# Designing a minibinder against FabZ, swap by swap

A histidine on a short loop between two strands is the landmark of this site on FabZ, the 3-hydroxyacyl-[acyl-carrier-protein] dehydratase of bacterial fatty acid synthesis.

Target sequence: MSKVMLDSTAIQKIIPHRYPMLLIDRVEELVPGEMAVAKRNVTINEAVFNGHFPNNPVLPGALIVESLAQTGAVALLSQEDFKGKTAYFGGIESAEFRKVVRPGDTMRLEVHLEKVRGHIGLGKGVATVDGKRACTAELTFFID

Starting design, a helical minibinder of 86 residues: SAARRRLNELKARISGGDFDAQYDLSDHVARLFASYKNTGDQRVLAELRALFHEMAPVLKVQAKKNPNDDDVQFYHSFFKELAKKY

A model of the two together, with the target as the first chain:
Amino acid sequence: MSKVMLDSTAIQKIIPHRYPMLLIDRVEELVPGEMAVAKRNVTINEAVFNGHFPNNPVLPGALIVESLAQTGAVALLSQEDFKGKTAYFGGIESAEFRKVVRPGDTMRLEVHLEKVRGHIGLGKGVATVDGKRACTAELTFFID
Amino acid sequence: SAARRRLNELKARISGGDFDAQYDLSDHVARLFASYKNTGDQRVLAELRALFHEMAPVLKVQAKKNPNDDDVQFYHSFFKELAKKY
């Protein structure tokens, strides 16, 4: 059985994201200030698939990156010093997309906080489906 | 203005090697960024652009002077990328 460190209710106590923009279902590994591993089940019920694309549902790469960002936000904002703060995207330094993600896939989202200095930081993330890379990304963020 | 004075103070401190000012810079930037994201105020965006553009060369000089200071290097790299994007 996989570990569940945070269920969806617990995640919502750490990050401000809510439906329809809460894009991680549970956190399975968490080292506050260092890293988190989250899971997201991609389902046909998501409205984005009406438009992306008709007869060929594919999860947009931008939403994979957002899922990684929310995973990183959990790692960051689970720290006591940052409780109640928000992480804002500063930029995407790099992103690479490999395996296409579709309804029925479960993404494993692993993010490491490479550097956090004061109110700014850099994180690196990898999304995998069935052990194969779907996305790698390097993200900058502000904490307020 | 108070915003201009704050920026000039941070520039002077960092130029003079007061690297605790980097933490104050990060706090100031984060508050401005949060304000812009929550309000859409174009004057706040203009302040952010000025801050990124004006701080990037200051941080670059300090990074060259302090090649082994990991924090100085990180702030240089971070603001360099932000100045490109905003």
């Amino acid at each position: 059985m996989s570990k569940v460190m945070l269920d969806s209710t617990a995640i919502q106590k750490i990050i401000p994201h809510r439906y329809p923009m809460l894009l991680i279902d549970r956190v399975e590994e968490l080292v506050p200030g260092e890293m988190a591993v989250a899971k997201r089940n991609v389902t046909i019920n998501e409205a984005v698939f009406n438009g992306h694309f008709p007869n060929n549902p594919v999860l947009p790469g931008a939403l994979i990156v957002e899922s990684l960002a929310q995973t990183g936000a959990v790692a960051l904002l689970s720290q006591e010093d940052f409780k109640g703060k928000t992480a804002y995207f500063g930029g995407i330094e790099s992103a690479e997309f490999r395996k296409v993600v579709r309804p029925g896939d479960t993404m494993r989202l692993e993010v490491h906080l490479e550097k956090v200095r004061g109110h700014i930081g850099l994180g690196k993330g990898v999304a995998t489906v069935d052990g194969k890379r779907a996305c790698t990304a390097e993200l900058t963020f502000f904490i307020d | 203005s108070a915003a201009r004075r704050r920026l000039n103070e941070l520039k002077a401190r960092i130029s003079g090697g007061d690297f605790d000012a980097q933490y104050d810079l990060s706090d100031h930037v984060a508050r401005l960024f949060a304000s812009y994201k929550n309000t859409g105020d174009q004057r706040v965006l203009a302040e952010l652009r000025a801050l990124f553009h004006e701080m990037a060369p200051v941080l670059k000089v300090q990074a060259k002077k302090n090649p082994n200071d990991d924090d100085v290097q990180f702030y240089h790299s971070f603001f360099k990328e932000l100045a490109k994007k905003y």

All structures and effects on binding here come from computer prediction, and none is a laboratory measurement. Each round changes the parent sequence, the best design so far, and swaps carry forward only where stated. Swaps are always in the binder, and residues numbered above 86 belong to the target.

## Round 1

Is binding gained or reduced with F33L and L82I?

Prediction: Reduced. Helix 2 loses an aromatic ring, and helix 4 takes a beta-branched residue. Neither design can be placed reliably on the target, so contacts cannot explain the decline.

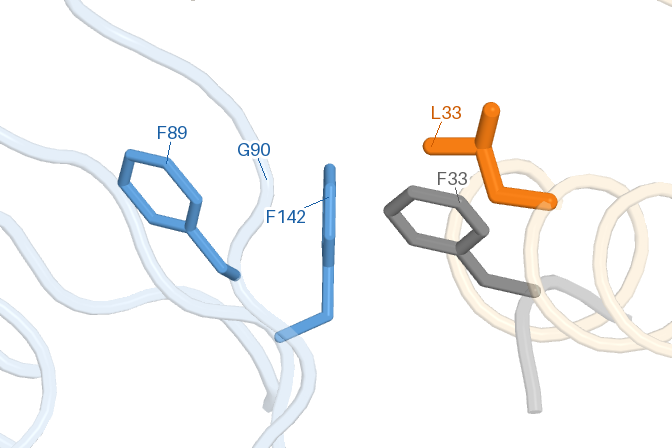
F33L near target Phe89, Gly90 and Phe142, with the old side chain gray, the new one orange and target residues blue. Here and below, any dashes link polar atoms that lie close in one sampled model; the text counts only contacts that most of the models share.

## Round 2

Does Y23N do anything to binding at all?

Prediction: Not really, it's neutral. A small amide replaces an aromatic side chain on helix 2, and the binder's placement stays uncertain.

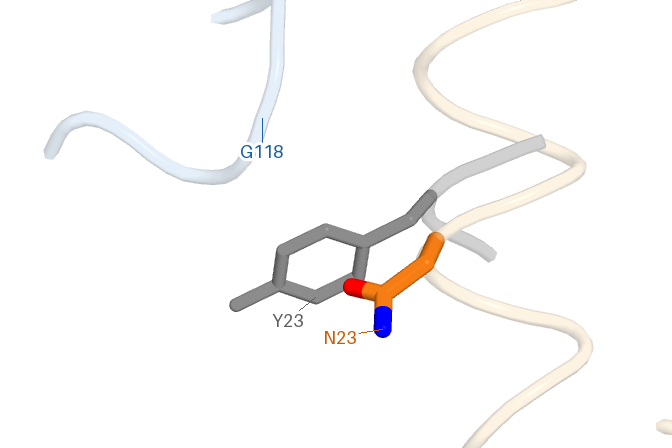
Y23N with target Gly118.

## Round 3

Does Y86L make the binder stick better to the target?

Prediction: No, it makes binding worse. The binder's last residue, in a loop, loses its ring and hydroxyl. Without a dependable model of either complex, the cause is unclear.

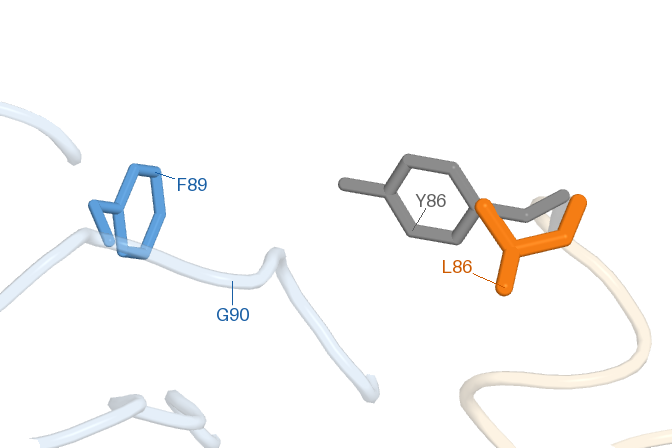
Y86L with target Phe89 and Gly90.

## Round 4

Is binding gained or reduced with D27E?

Prediction: Gained, by a large margin. The binder now takes a well-defined position, with Glu27 on helix 2 resting against target His119. Glutamate keeps aspartate's charge but is one carbon longer, so reach may be what helps. D27E enters the parent sequence.

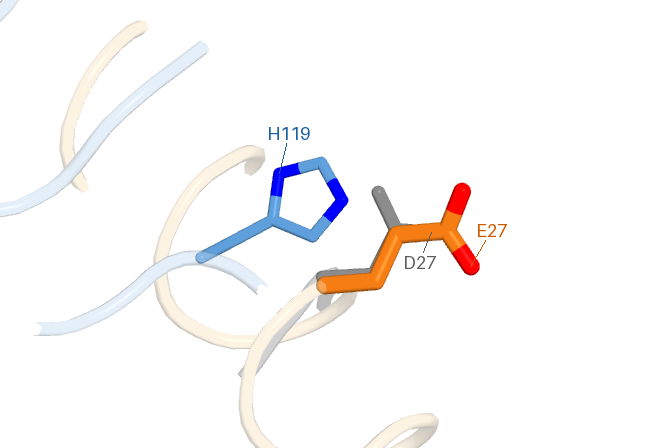
D27E with target His119.

## Round 5

Do S26L and E27L do anything to binding at all?

Prediction: Yes, they weaken it greatly. In the parent sequence, Ser26 on helix 2 nestles against target Gly118, His119 and Ile120 and hydrogen-bonds to the His119 backbone, while Glu27 also touches that histidine. With two leucines, the binder no longer docks convincingly. Crowding at the loop and loss of the hydrogen bond are plausible causes, though neither swap is tested alone.

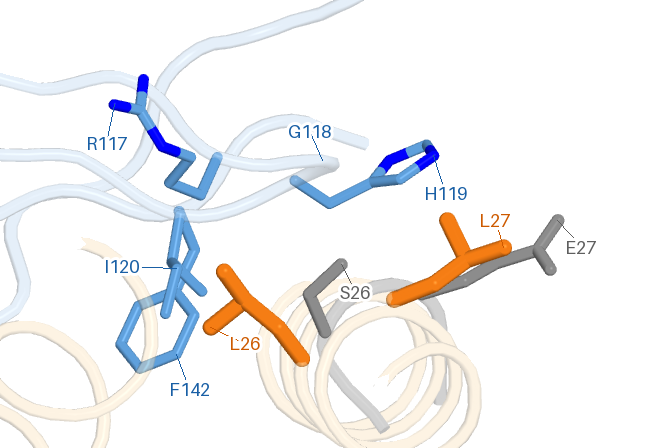
S26L and E27L laid onto the earlier design's pose, with target Arg117, Gly118, His119, Ile120 and Phe142.

## Round 6

Would F78A with Y86E give the binder a better grip?

Prediction: No, the pair makes binding worse. Phe78 on helix 4 covers target Ile120, Gly121, Thr140 and Phe142, whereas alanine only grazes Ile120 and Leu122. Glu86 loses tyrosine's faint touch on target Gly90, and binder Ser26, Ala30 and Phe74 also lose some packing. Uncovering a largely hydrophobic patch is a likely cost, but Y86E may contribute.

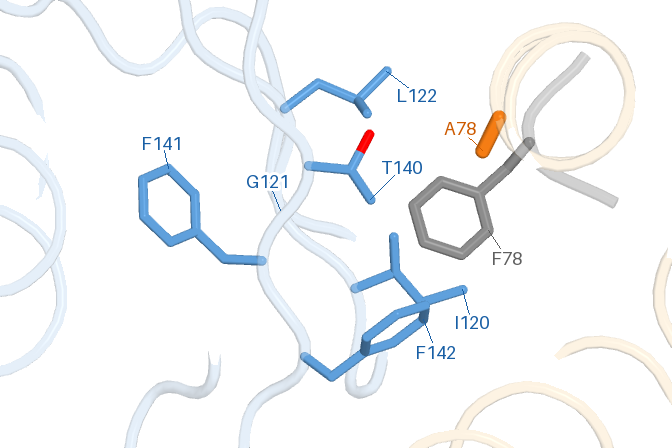
F78A with target Ile120, Gly121, Leu122, Thr140 and Phe142.

## Round 7

Is binding gained or reduced with E47D and E81R?

Prediction: Gained. Glu81 on helix 4 holds a negative charge close to target Glu93. Arginine still lies against Glu93, removes that mismatch and forms a salt bridge with target Glu138. Position 47, on helix 3, has no lasting target contact either way. The charge reversal therefore seems the likelier cause, though the pair leaves this unproven. Both swaps carry forward.

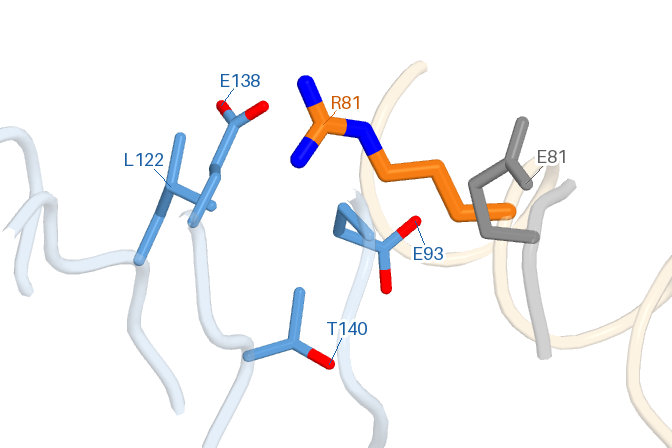
E81R with target Glu93, Leu122, Thr140 and Glu138.

## Round 8

Do A30M and L82F have any effect on binding?

Prediction: Yes, they weaken it. Ala30 on helix 2 and Leu82 on helix 4 both touch target Phe142. Methionine additionally reaches His119, Ile143 and Asp144, and phenylalanine adds Thr140. However, binder Ala34 leaves target Asp144, Phe74 leaves Gly121, and Asn38 loses its hydrogen bond to Tyr88. The added bulk may prop the helices away from the strands.

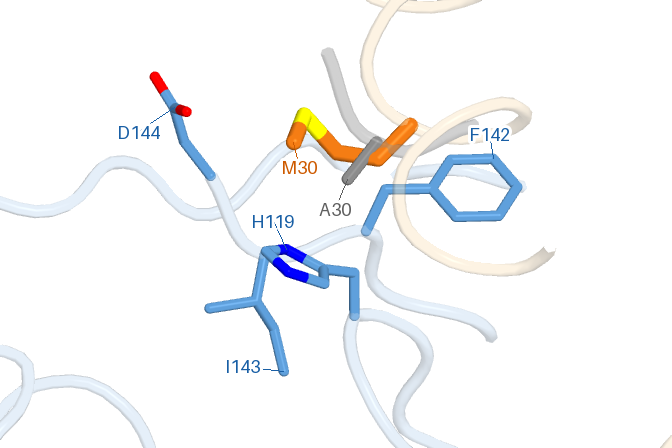
A30M with target His119, Phe142, Ile143 and Asp144.

## Round 9

Do D70E and K85Y make the binder stick better?

Prediction: No, they make binding worse. On helix 4, Asp70 forms salt bridges with target Lys115 and Arg117, and Lys85 pairs with target Glu93. Glu70 merely brushes Arg117, while Tyr85 offers Glu93 an uncharged hydrogen bond. Lost charge pairing at either position could account for the decline.

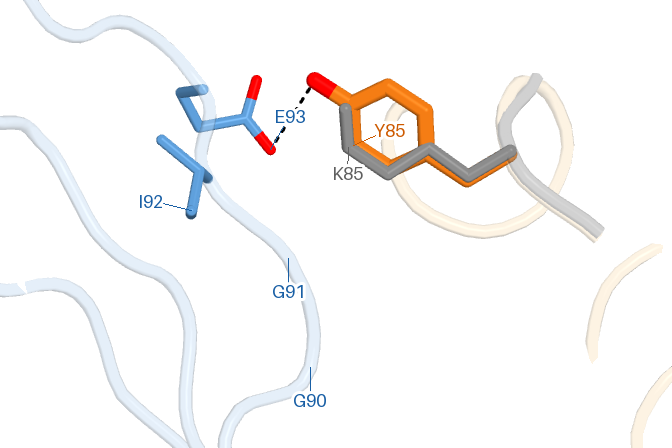
K85Y with target Gly90, Gly91, Ile92 and Glu93.

## Round 10

Is binding gained or reduced with D71F and K85H?

Prediction: Reduced. Position 71 on helix 4 trades a salt bridge with target Arg117 for simple packing against it. His85, shorter than lysine and usually neutral, gives up the bridge to target Glu93 and just skims Ile92. Binder Arg81 also loses its bridge to Glu138. Again, the missing charge pairs are the probable cost.

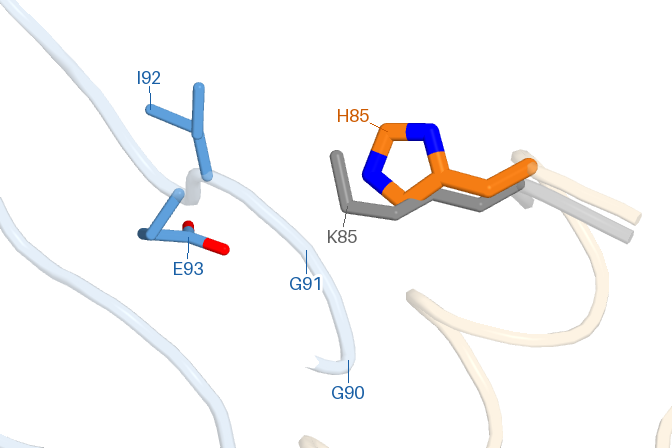
K85H with target Gly90, Gly91, Ile92 and Glu93.

## Round 11

Does G17A do anything to binding at all?

Prediction: Not really, it's neutral. This binder loop position makes no persistent contact with the target as either residue, which probably explains why an extra methyl group matters little.

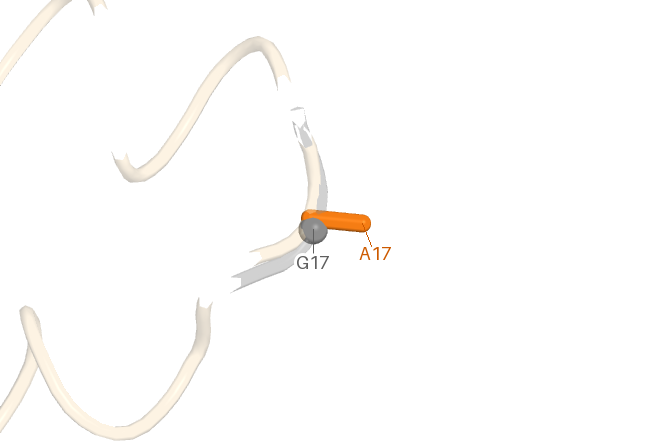
G17A, with no target residue close enough to be drawn.

## Round 12

Would Y23F with R81K help the binder hold on?

Prediction: No, binding stays roughly where it was. Phe23 on helix 2 keeps tyrosine's packing against target Gly118 and His119 but cannot make its hydrogen bond to the histidine. Lys81 stays against target Glu93 without arginine's bridge to Glu138. Those polar links appear dispensable when the ring and the positive charge remain.

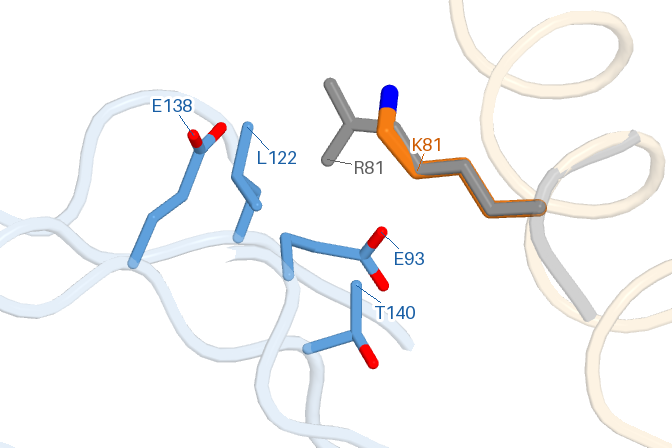
R81K with target Glu93, Leu122, Thr140 and Glu138.

## Round 13

Is binding gained or reduced with L82Q?

Prediction: Gained. Leucine rests on target Phe142, while glutamine only grazes Glu93, so its own contacts do not explain the gain. Along helix 4, Phe74 and Phe78 both pick up target Leu122. Meanwhile Phe74 leaves Gly121, Tyr75 leaves Ile120, and Arg81 loses its bridge to Glu138. The helix may be settling in a way that better seats its two phenylalanines. L82Q joins the parent sequence.

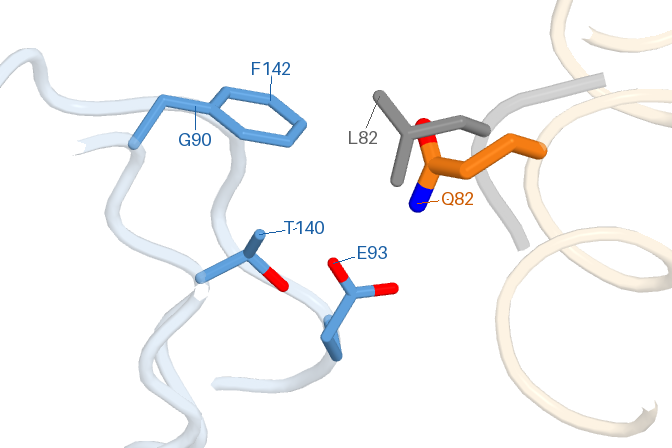
L82Q with target Gly90, Glu93, Thr140 and Phe142.

## Round 14

Do A30L and R31I change binding at all?

Prediction: Yes, they weaken it. On helix 2, Ala30 touches only target Phe142, while leucine also reaches Tyr88, His119, Ile143 and Asp144. Ile31 drops arginine's light contact with Asp144. As in round 8, binder Ala34 parts from Asp144 and Asn38 loses its hydrogen bond to Tyr88. The repetition suggests that bulk at position 30 displaces this end of the helix, although both rounds include a second swap.

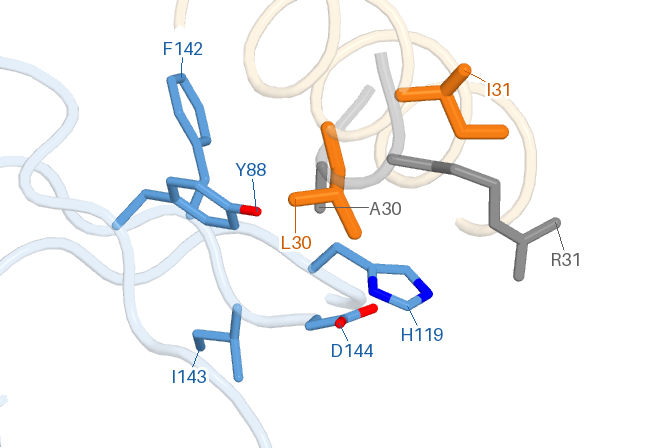
A30L and R31I with target Tyr88, His119, Phe142, Ile143 and Asp144.

## Round 15

Does R81E make the binder stick better to the target?

Prediction: No, binding stays about the same. Since round 13, Arg81 has had only a glancing contact with target Glu93, and glutamate makes no stable contact. Any value that positive charge has here seems to depend on how helix 4 sits.

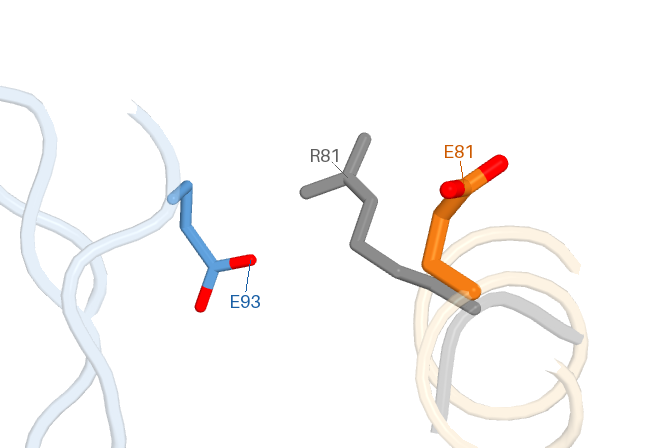
R81E with target Glu93.

## Round 16

Is binding gained or reduced with S26Q?

Prediction: Reduced, and sharply. Glutamine keeps the hydrogen bond to the target His119 backbone and still touches His119 and Ile120, but loses Gly118. Binder Tyr23 loses its hold on both Gly118 and His119. New contacts from Ala30 to His119 and Arg81 to Glu138 do not compensate. The hydrogen bond alone appears insufficient, and serine's small size probably lets helix 2 lie close to the loop.

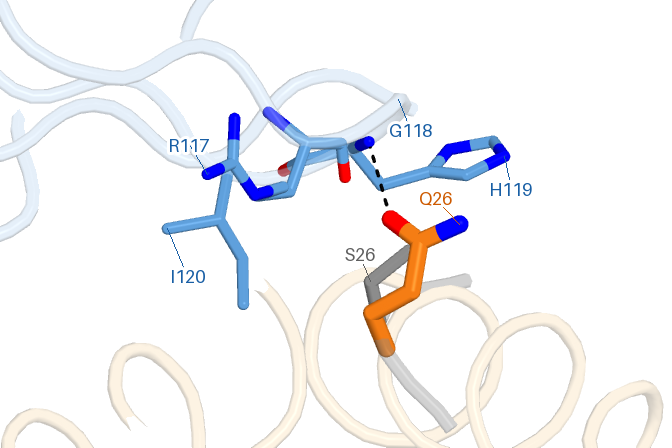
S26Q with target Arg117, Gly118, His119 and Ile120.

## Round 17

Does E27R do anything to binding at all?

Prediction: Not really, it's neutral. Arginine leans on target His119 as glutamate does, despite the opposite charge. Together with round 4, this suggests that length matters more than charge at binder position 27.

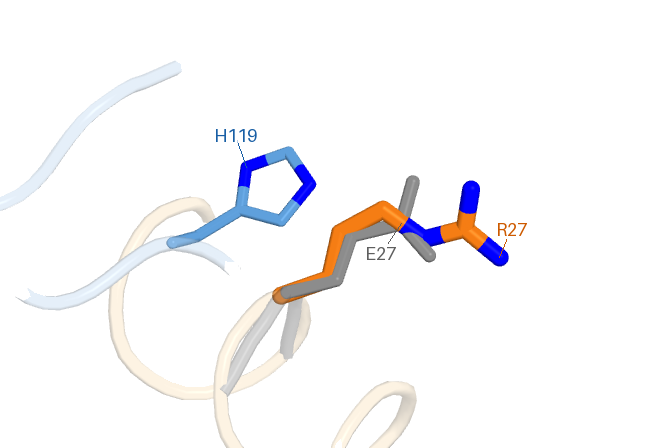
E27R with target His119.

## Round 18

Would S26R give the binder a firmer hold?

Prediction: No, it makes binding far worse. Serine's close fit against target Gly118, His119 and Ile120 gives way to a complex with no reliable arrangement. Like leucine and glutamine, arginine is probably too large for this spot.

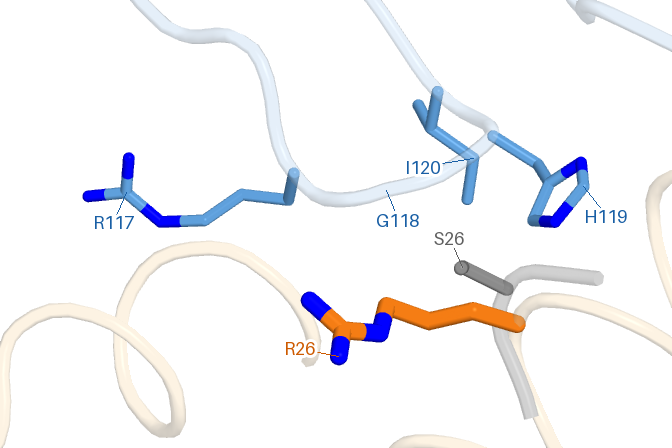
S26R with target Arg117, Gly118, His119 and Ile120.

## Round 19

Is binding gained or reduced with F74W?

Prediction: Neither; it's essentially unchanged. Tryptophan on helix 4 keeps phenylalanine's contacts with target Arg117, Ile120 and Leu122, losing only Lys115. Either ring seems able to cover this surface.

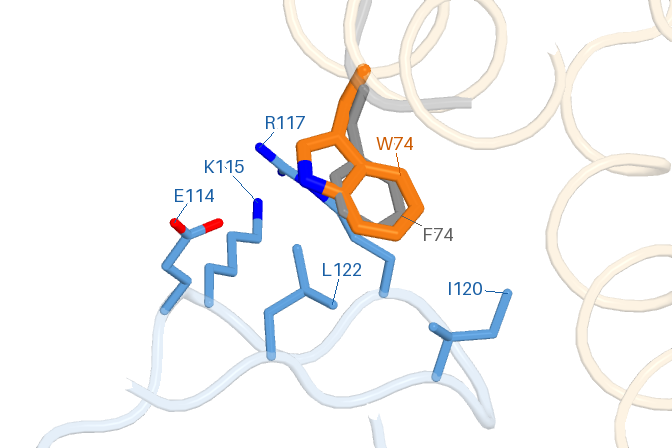
F74W with target Lys115, Arg117, Ile120 and Leu122.

## What does this target want from a binder?

The best design overall carries D27E, E47D, E81R and L82Q, and is predicted to bind far better than the start.

Final sequence: SAARRRLNELKARISGGDFDAQYDLSEHVARLFASYKNTGDQRVLADLRALFHEMAPVLKVQAKKNPNDDDVQFYHSFFKRQAKKY

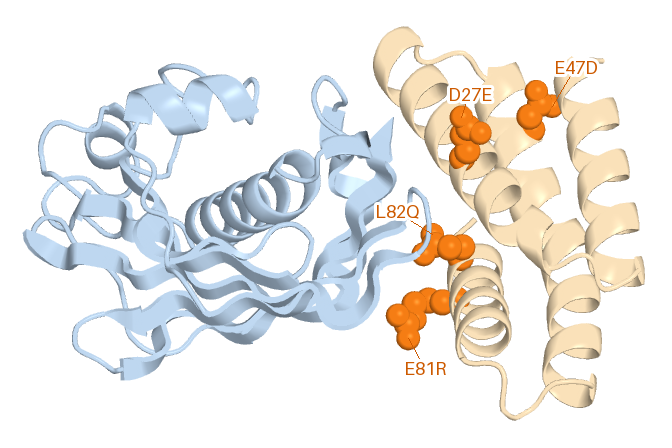
The final complex, with the target pale blue, the binder pale orange and side chains that differ from the start as orange spheres.

At the target's His119 loop, the predictions favor a closely fitting helix 2. The clearest preference is for a small serine at binder position 26, hydrogen-bonded to the loop's backbone. Beside it, position 27 suits a long side chain, either glutamate or arginine, and an aromatic ring at 23 lies against the same loop.

Over the target's strands, the favored design places Val29, Ala30 and Phe33 around target Phe142, while Phe33, Ala34, Lys37 and Asn38 meet Tyr88. Helix 4 lays aromatic rings at 74 and 78 across target Ile120 and Leu122. Charge pairs flank them, from binder Asp71 to target Arg117 and from binder Lys85 to target Glu93. At position 82, glutamine is preferred to leucine despite making little contact.

The predictions argue most strongly against enlarging Ser26 or shortening position 27 to aspartate. Less certainly, since the evidence comes from paired swaps, they discourage bulk at 30, removal of the ring at 78, and loss of the salt bridges to target Arg117 and Glu93. A larger side chain that touches more of the target can still lower predicted binding when its neighbors lose their hold.